An arginine on a helix of the target, a DNA-binding XRE family transcriptional regulator from Anaeroplasma bactoclasticum, stood out at the binding site, where three CDR3 residues of the starting nanobody rested against it. All structures and binding outcomes described here were computed, and none was measured.

Target sequence: MRAGTISSIFIGQRIKDLRKNNNETIKDLSKVLNVSEATIYSWEAGQRIPRLELLVNICNKYHVSLDSFVFYEN

Starting nanobody: QVQLVESGGGLVQAGGSLRLSCAASGITSSRTAMAWYRQDPGKQRALVARILSDGSAFYDDSVKGRFTISRDNAKNTVHLQMNSLKPEDTAVYYCNAYDFSTPRFYWGQGTQVTVSS

The two are predicted to dock like this:
């Protein structure tokens, strides 16, 4: 895993981007991850970061690496 | 400015092969996942294969063992080698990039693949 910083804003935007690219509503993703729609909204707004278990589930679902998904750094 | 340009589509007989290429400009490969999607008539685009900047790849089950995605980071190109083609592989194939740094998706214009029986 490459060293870097974490940005709740970038993580939230990445969730929104991946969800929309997969043609999923917030309701769709909330059912898949077994969390409330309000939780998805808070993540996508950058107000909260999903806990590690959910970050892994999101990355597996969308077939992206956790390193690229989580970190904001060159 | 990011641009993705696909090539290599066409008409081929069942059992044949095609190699799709996507030339990307304006992308840094260290922060970008590249992919091929396909769109069947009347349906939404679906992921066929994705390749990450470290070279790890994912394939939809329907193409595993027949298709191979590869990338050349120095040239900012991605390829899809399509072997053992079937009529059900007929679709418009799109190159796709996700730059995690911006973050933003980018799409190509698409290239038609037609597999005749």
């Amino acid at each position: 895993m490459r060293a870097g910083t974490i940005s709740s804003i970038f993580i939230g935007q990445r969730i929104k981007d991946l969800r929309k690219n997969n043609n999923e509503t917030i309701k769709d993703l909330s059912k898949v991850l077994n969390v409330s729609e309000a939780t998805i909204y808070s993540w996508e707004a950058g107000q909260r970061i999903p806990r590690l278990e959910l970050l892994v589930n999101i990355c597996n679902k969308y077939h992206v690496s956790l390193d690229s998904f989580v970190f904001y750094e060159n | 400015q990011v641009q993705l340009v696909e090539s290599g589509g066409g008409l081929v007989q069942a059992g044949g092969s095609l190699r799709l290429s996507c030339a990307a400009s304006g992308i840094t490969s260290s922060r970008t996942a590249m992919a091929w999607y396909r769109q069947d008539p009347g349906k939404q685009r679906a992921l066929v294969a994705r390749i990450l900047s470290d070279g790890s790849a994912f394939y939809d089950d329907s193409v595993k063992g027949r298709f191979t995605i590869s990338r050349d980071n120095a040239k900012n190109t991605v390829h899809l080698q399509m072997n053992s083609l079937k009529p059900e592989d007929t679709a418009v194939y799109y190159c796709n990039a996700y730059d995690f740094s911006t973050p933003r998706f980018y799409w190509g214009q698409g290239t038609q693949v037609t597999v005749s029986s």

Numbering runs sequentially along each chain and follows no antibody scheme. The arginine was target R14, and its partners were binder Y98, F100 and P103. Each variant was made by changing binder residues in the running best, initially the starting design.

The first variant carried R50Q/S101V. R50 in CDR2 had hydrogen-bonded to the backbone of target Y62, and S101 in CDR3 had grazed target F10 and R14. When the pair was modeled, the complex was strongly destabilized. No reliable pose emerged. The shorter glutamine may have failed to reach Y62, but the two changes could not be separated.

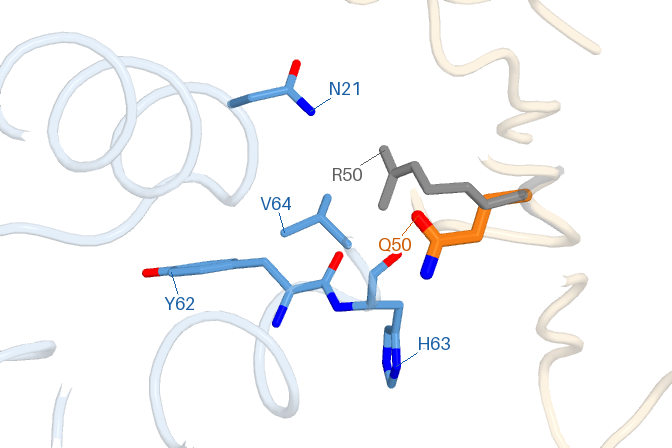
R50Q near target Y62, H63 and V64, overlaid on the earlier pose, with the old side chain gray, the new one orange and target residues blue. These views use one predicted model apiece and draw its polar contacts as dashes; a bond that most other predictions lack is treated as absent in the text.

S30L/F100W changed a CDR1 serine with no stable target contact and a phenylalanine that lay against target R14, V64, S68 and F69, its backbone hydrogen-bonded to R14. With these changes in place, predicted binding was weaker than for the running best. The binder could not be placed with confidence, possibly because tryptophan was too bulky for the space among those four residues.

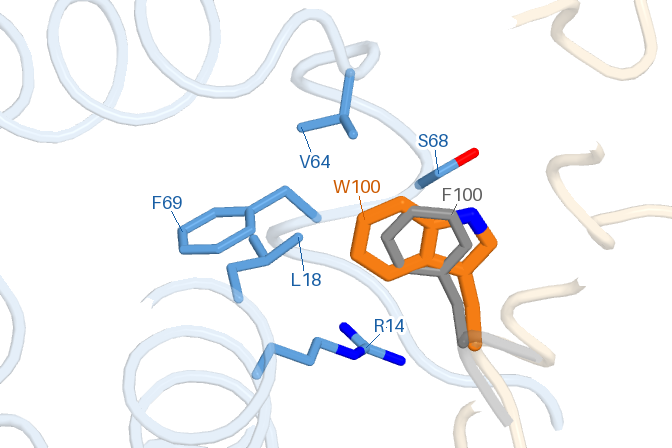
F100W among target R14, V64, S68 and F69.

In F58Y/S101N, the old CDR2 phenylalanine had rested on target H63, and the serine had only brushed target F10 and R14. Predicted affinity was greatly improved, and the variant became the running best. Y58 stayed on H63, while N101 lay against target Y72 and E73 and hydrogen-bonded to the E73 backbone. Binder S30 also gained a hydrogen bond to E73, and P103 reached target F10. The longer amide side chain plausibly anchored the target's C-terminal tail, although the tyrosine may have contributed too.

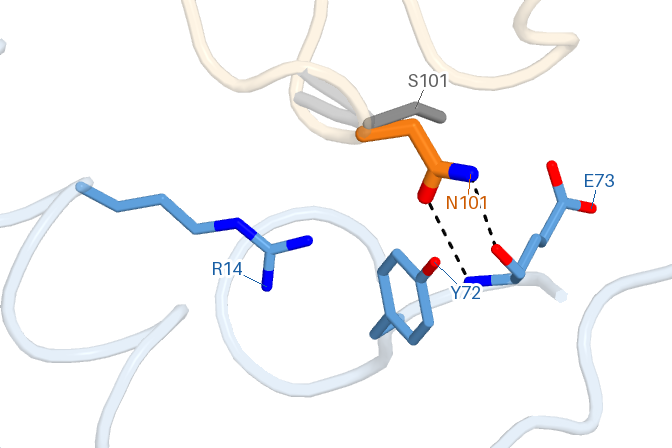
S101N with target R14, Y72 and E73.

R31W/F100N replaced the phenylalanine beside target R14 and a CDR1 arginine. That arginine had contacted target S68, F71 and E73, forming a hydrogen bond to the F71 backbone and a salt bridge with E73. After these changes, the binder was predicted to bind far more loosely. No dependable pose was found. Tryptophan cannot form a salt bridge, and a small polar asparagine was probably a poor partner for target V64 and F69.

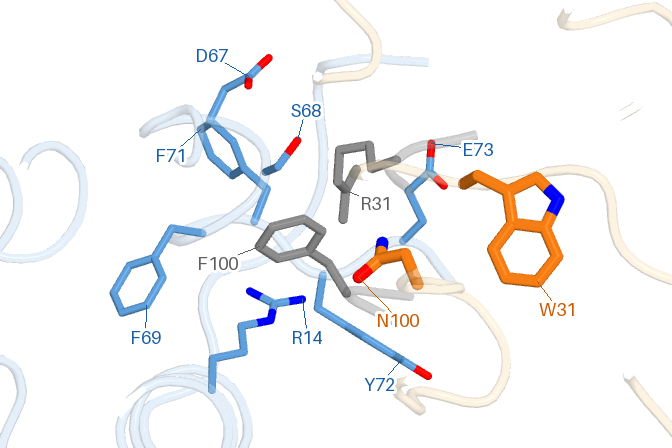
R31W/F100N overlaid on the earlier pose, with target R14, S68, F69, F71 and E73.

Before L52Y/Y98T, L52 in CDR2 had sat against target V64 and S65, and Y98 had lain along target R14 and D17, hydrogen-bonding to the latter. Given these changes, the variant was expected to fall far short of the running best. Its placement was uncertain. Tyrosine may have crowded the target loop, threonine may have been too short to reach D17, or both.

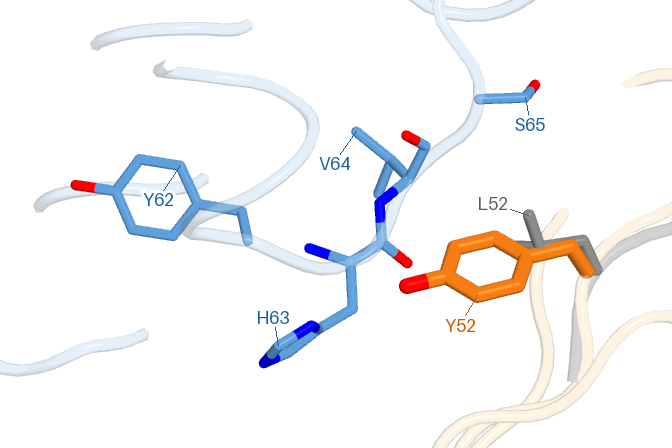
L52Y overlaid on the earlier pose, beside target H63, V64 and S65.

S29V/F100L was evaluated next, altering a CDR1 serine that had skimmed target E73 and the ring that lay among target R14, V64, S68 and F69. The result was a much looser binder in the prediction, with no well-defined pose. Leucine kept position 100 hydrophobic but lacked a flat face to lay against the arginine, a plausible cause that could not be separated from S29V.

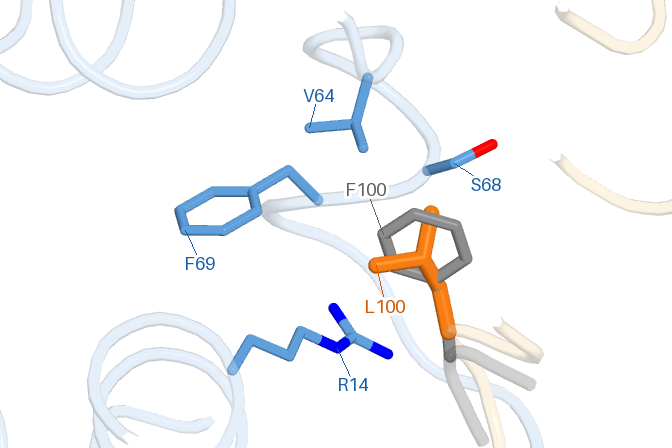
F100L among target R14, V64, S68 and F69.

F100Y/N101L changed two CDR3 neighbors, the phenylalanine at target R14 and the asparagine at target Y72 and E73. When it was modeled, the complex was greatly destabilized. The contacts could not be reliably assigned. Chemically, the variant brought a hydroxyl to a partly nonpolar patch and removed an amide suited to bonding with the target backbone, and either could have been costly.

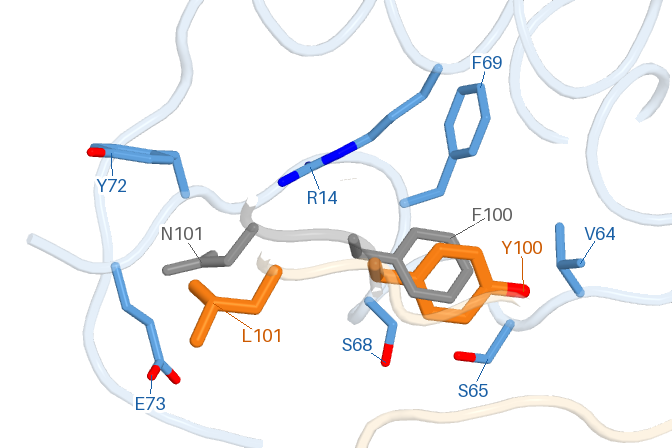
F100Y/N101L with target R14, V64, F69, Y72 and E73.

R31T/T102V replaced the arginine that had engaged target S68, F71 and E73, along with a CDR3 threonine that had no lasting contact. With both in place, computed binding was stronger than for the running best, and both were carried forward. T31 only grazed E73, V102 only grazed target F10, and binder S30 lost its hydrogen bond to E73. These contacts did not explain the gain, but they suggested that the salt bridge was dispensable.

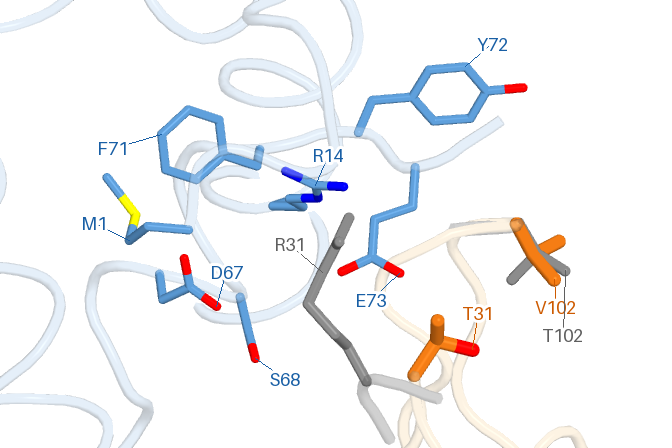
R31T/T102V with target R14, S68, F71 and E73.

In T31H/F100Y, the threonine had made slight contact with target E73, and the phenylalanine had retained its place among target R14, V64, S68 and F69. Predicted affinity was severely compromised. H31 lightly touched target R2 and E73. Y100 kept the backbone hydrogen bond to R14 and the contacts with V64 and S68, but no longer packed against R14 or F69, and binder N101 lost its packing with E73. The hydroxyl probably unseated the ring, although H31 could have shared the blame.

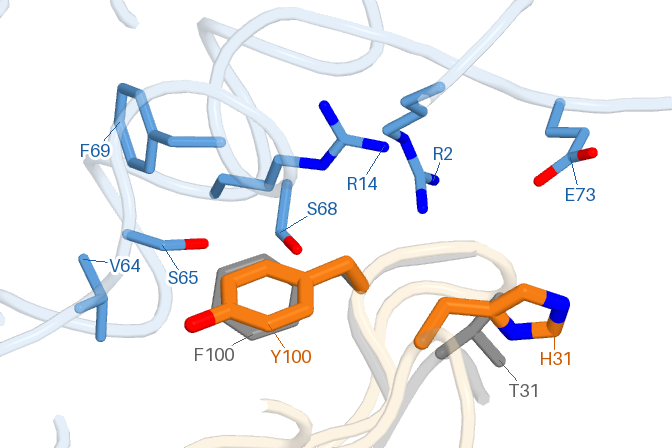
T31H/F100Y with target R2, R14, V64, S68, F69 and E73.

R50H/N101P changed two residues that had hydrogen-bonded to the target backbone, at Y62 and E73 respectively. After these changes, the binder was expected to bind much more loosely. No trustworthy pose was obtained. Histidine has less reach than arginine, and proline donates no hydrogen bond and could have distorted CDR3.

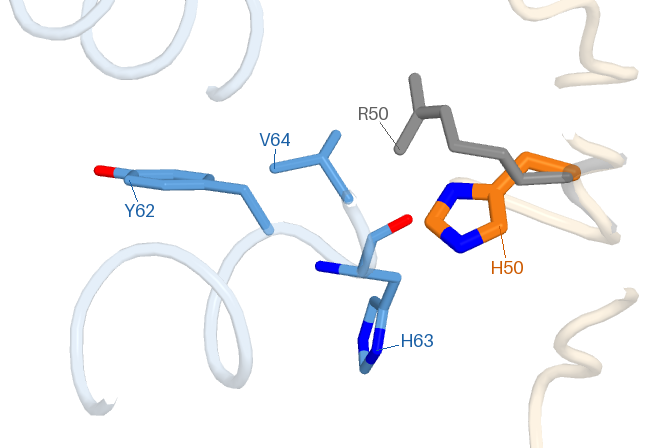
R50H overlaid on the earlier pose, near target Y62, H63 and V64.

L52A/F105R replaced the leucine on target V64 and S65 and a CDR3 phenylalanine that had covered target D17, L18 and N21. Given this pair, the variant was predicted to fall well short of the running best. Its position on the target was unresolved. Both changes removed hydrophobic surface, and any attraction between the new arginine and D17 apparently did not compensate.

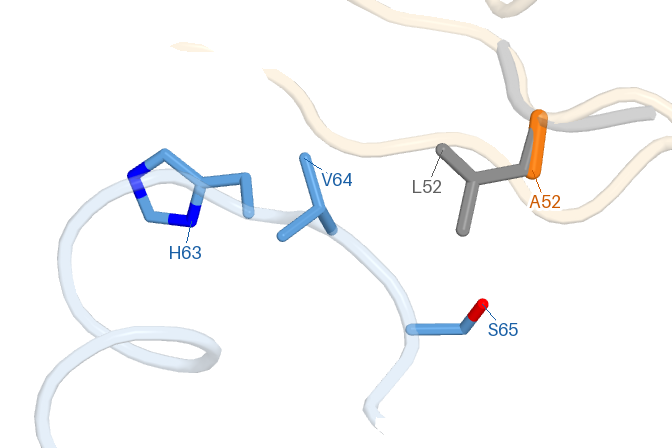
L52A overlaid on the earlier pose, beside target H63, V64 and S65.

F105M was evaluated alone, exchanging the ring on target D17, L18 and N21 for a flexible nonpolar chain. The modeled variant was a looser binder than the running best. M105 retained only N21, while binder Y98 picked up L18 and P103 lost its contact with target R14. Hydrophobic character alone seemed insufficient, probably because a broad ring covered more of the helix face.

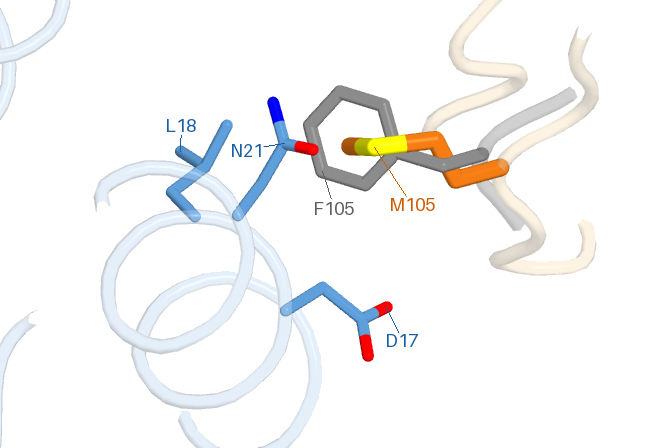
F105M against target D17, L18 and N21.

Y58F/N101S restored the starting residues in place of the tyrosine on target H63 and the asparagine on target Y72 and E73. When the reversion was modeled, the complex was strongly destabilized. F58 still lay on H63, now joined by binder R50, but S101 merely brushed target F10 and R14. The lost hold on the tail was the likelier cause, although positions 58 and 101 had again changed together.

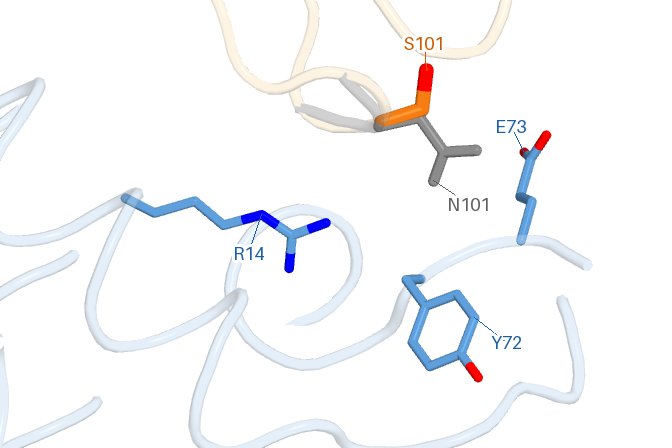
N101S with target R14, Y72 and E73.

R104W/F105L altered a CDR3 arginine in marginal contact with target D17 and the adjacent ring on target D17, L18 and N21. With these changes in place, predicted binding was far weaker than for the running best. No pose was reliable. Leucine may have covered the helix poorly, and losing a positive charge near D17 may have added to the cost.

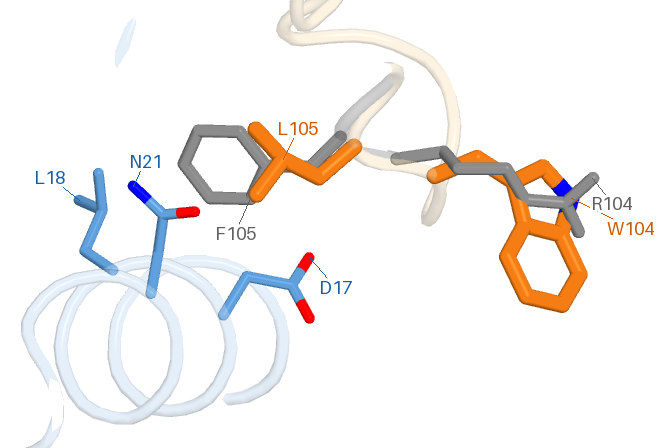
R104W/F105L overlaid on the earlier pose, with target D17, L18 and N21.

Y98D replaced the tyrosine that had lain against target R14 and D17 and hydrogen-bonded to D17. Computed affinity was severely compromised. D98 formed a salt bridge with R14, but the binder adopted a different pose. The charge pair apparently could not substitute for the ring and its hydroxyl, and in the original pose D17 might have repelled the new carboxylate.

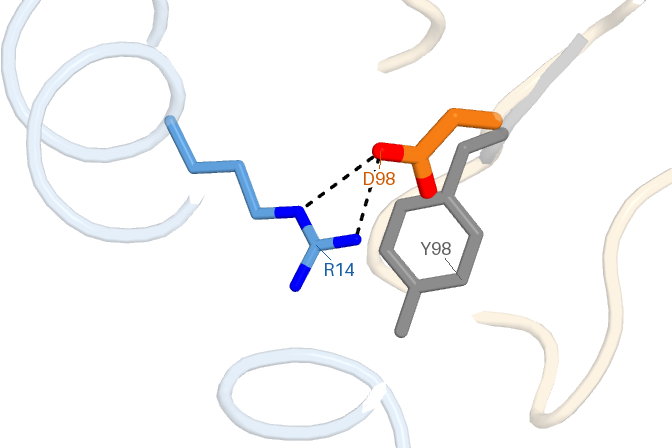
Y98D and target R14, with the earlier binder laid onto the variant's pose.

R50K exchanged the arginine that had hydrogen-bonded to the backbone of target Y62 for another basic residue. After this change, the binder was predicted to bind more tightly, and the variant became the running best. K50 preserved the hydrogen bond and also lay against target H63. Lysine probably offered the reach and charge that glutamine and histidine lacked, while fitting along the loop more easily than arginine.

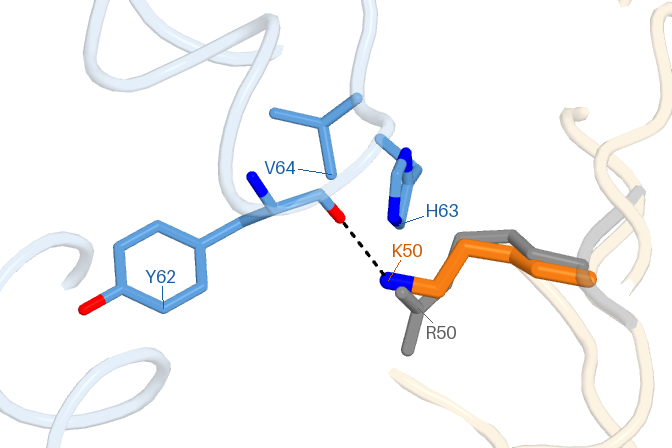
R50K beside target Y62, H63 and V64.

The best design overall carried R31T/R50K/F58Y/S101N/T102V. It was predicted to bind far better than the starting nanobody, and its interface was modeled with confidence.

Final nanobody: QVQLVESGGGLVQAGGSLRLSCAASGITSSTTAMAWYRQDPGKQRALVAKILSDGSAYYDDSVKGRFTISRDNAKNTVHLQMNSLKPEDTAVYYCNAYDFNVPRFYWGQGTQVTVSS

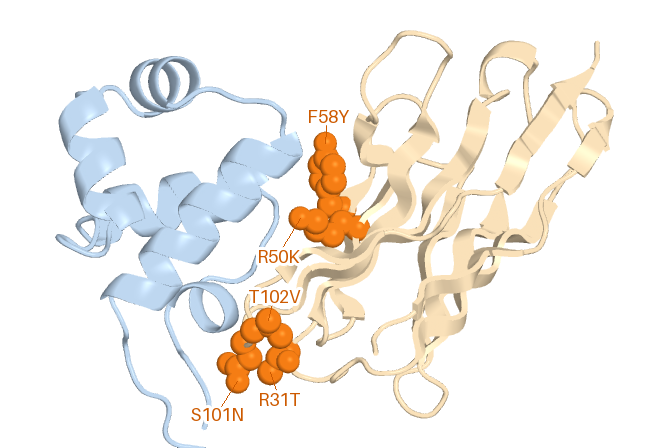
The whole final complex, with the target pale blue, the binder pale orange and the side chains that differ from the start as orange spheres.

The predictions favored a binder that met the target helix bearing R14 with three aromatic CDR3 residues. Y98 lay on R14 and hydrogen-bonded to target D17, F100 fitted among target R14, V64, S68 and F69, and F105 covered target D17, L18 and N21. Single changes supported the preferences at 98 and 105, whereas the case for F100 rested on paired changes, all unfavorable. Binder P103 touched target F10 and Q13, and framework Y37 and Q44 met target N21 and N23, but these positions were never varied.

Around that core, the predictions favored hydrogen bonds to the target's loop backbone, from a lysine at 50 to Y62 and an asparagine at 101 to E73. They also favored leucine at 52 against target V64 and S65 and tyrosine at 58 on target H63, although of these four positions only 50 was changed alone. A salt bridge from position 31 appeared unnecessary. The changes to avoid, by these predictions, were removing the ring at 98 or 105, even for a potential charge pair, altering the size or polarity of F100, and giving up the reach or hydrogen bonding of positions 50 and 101.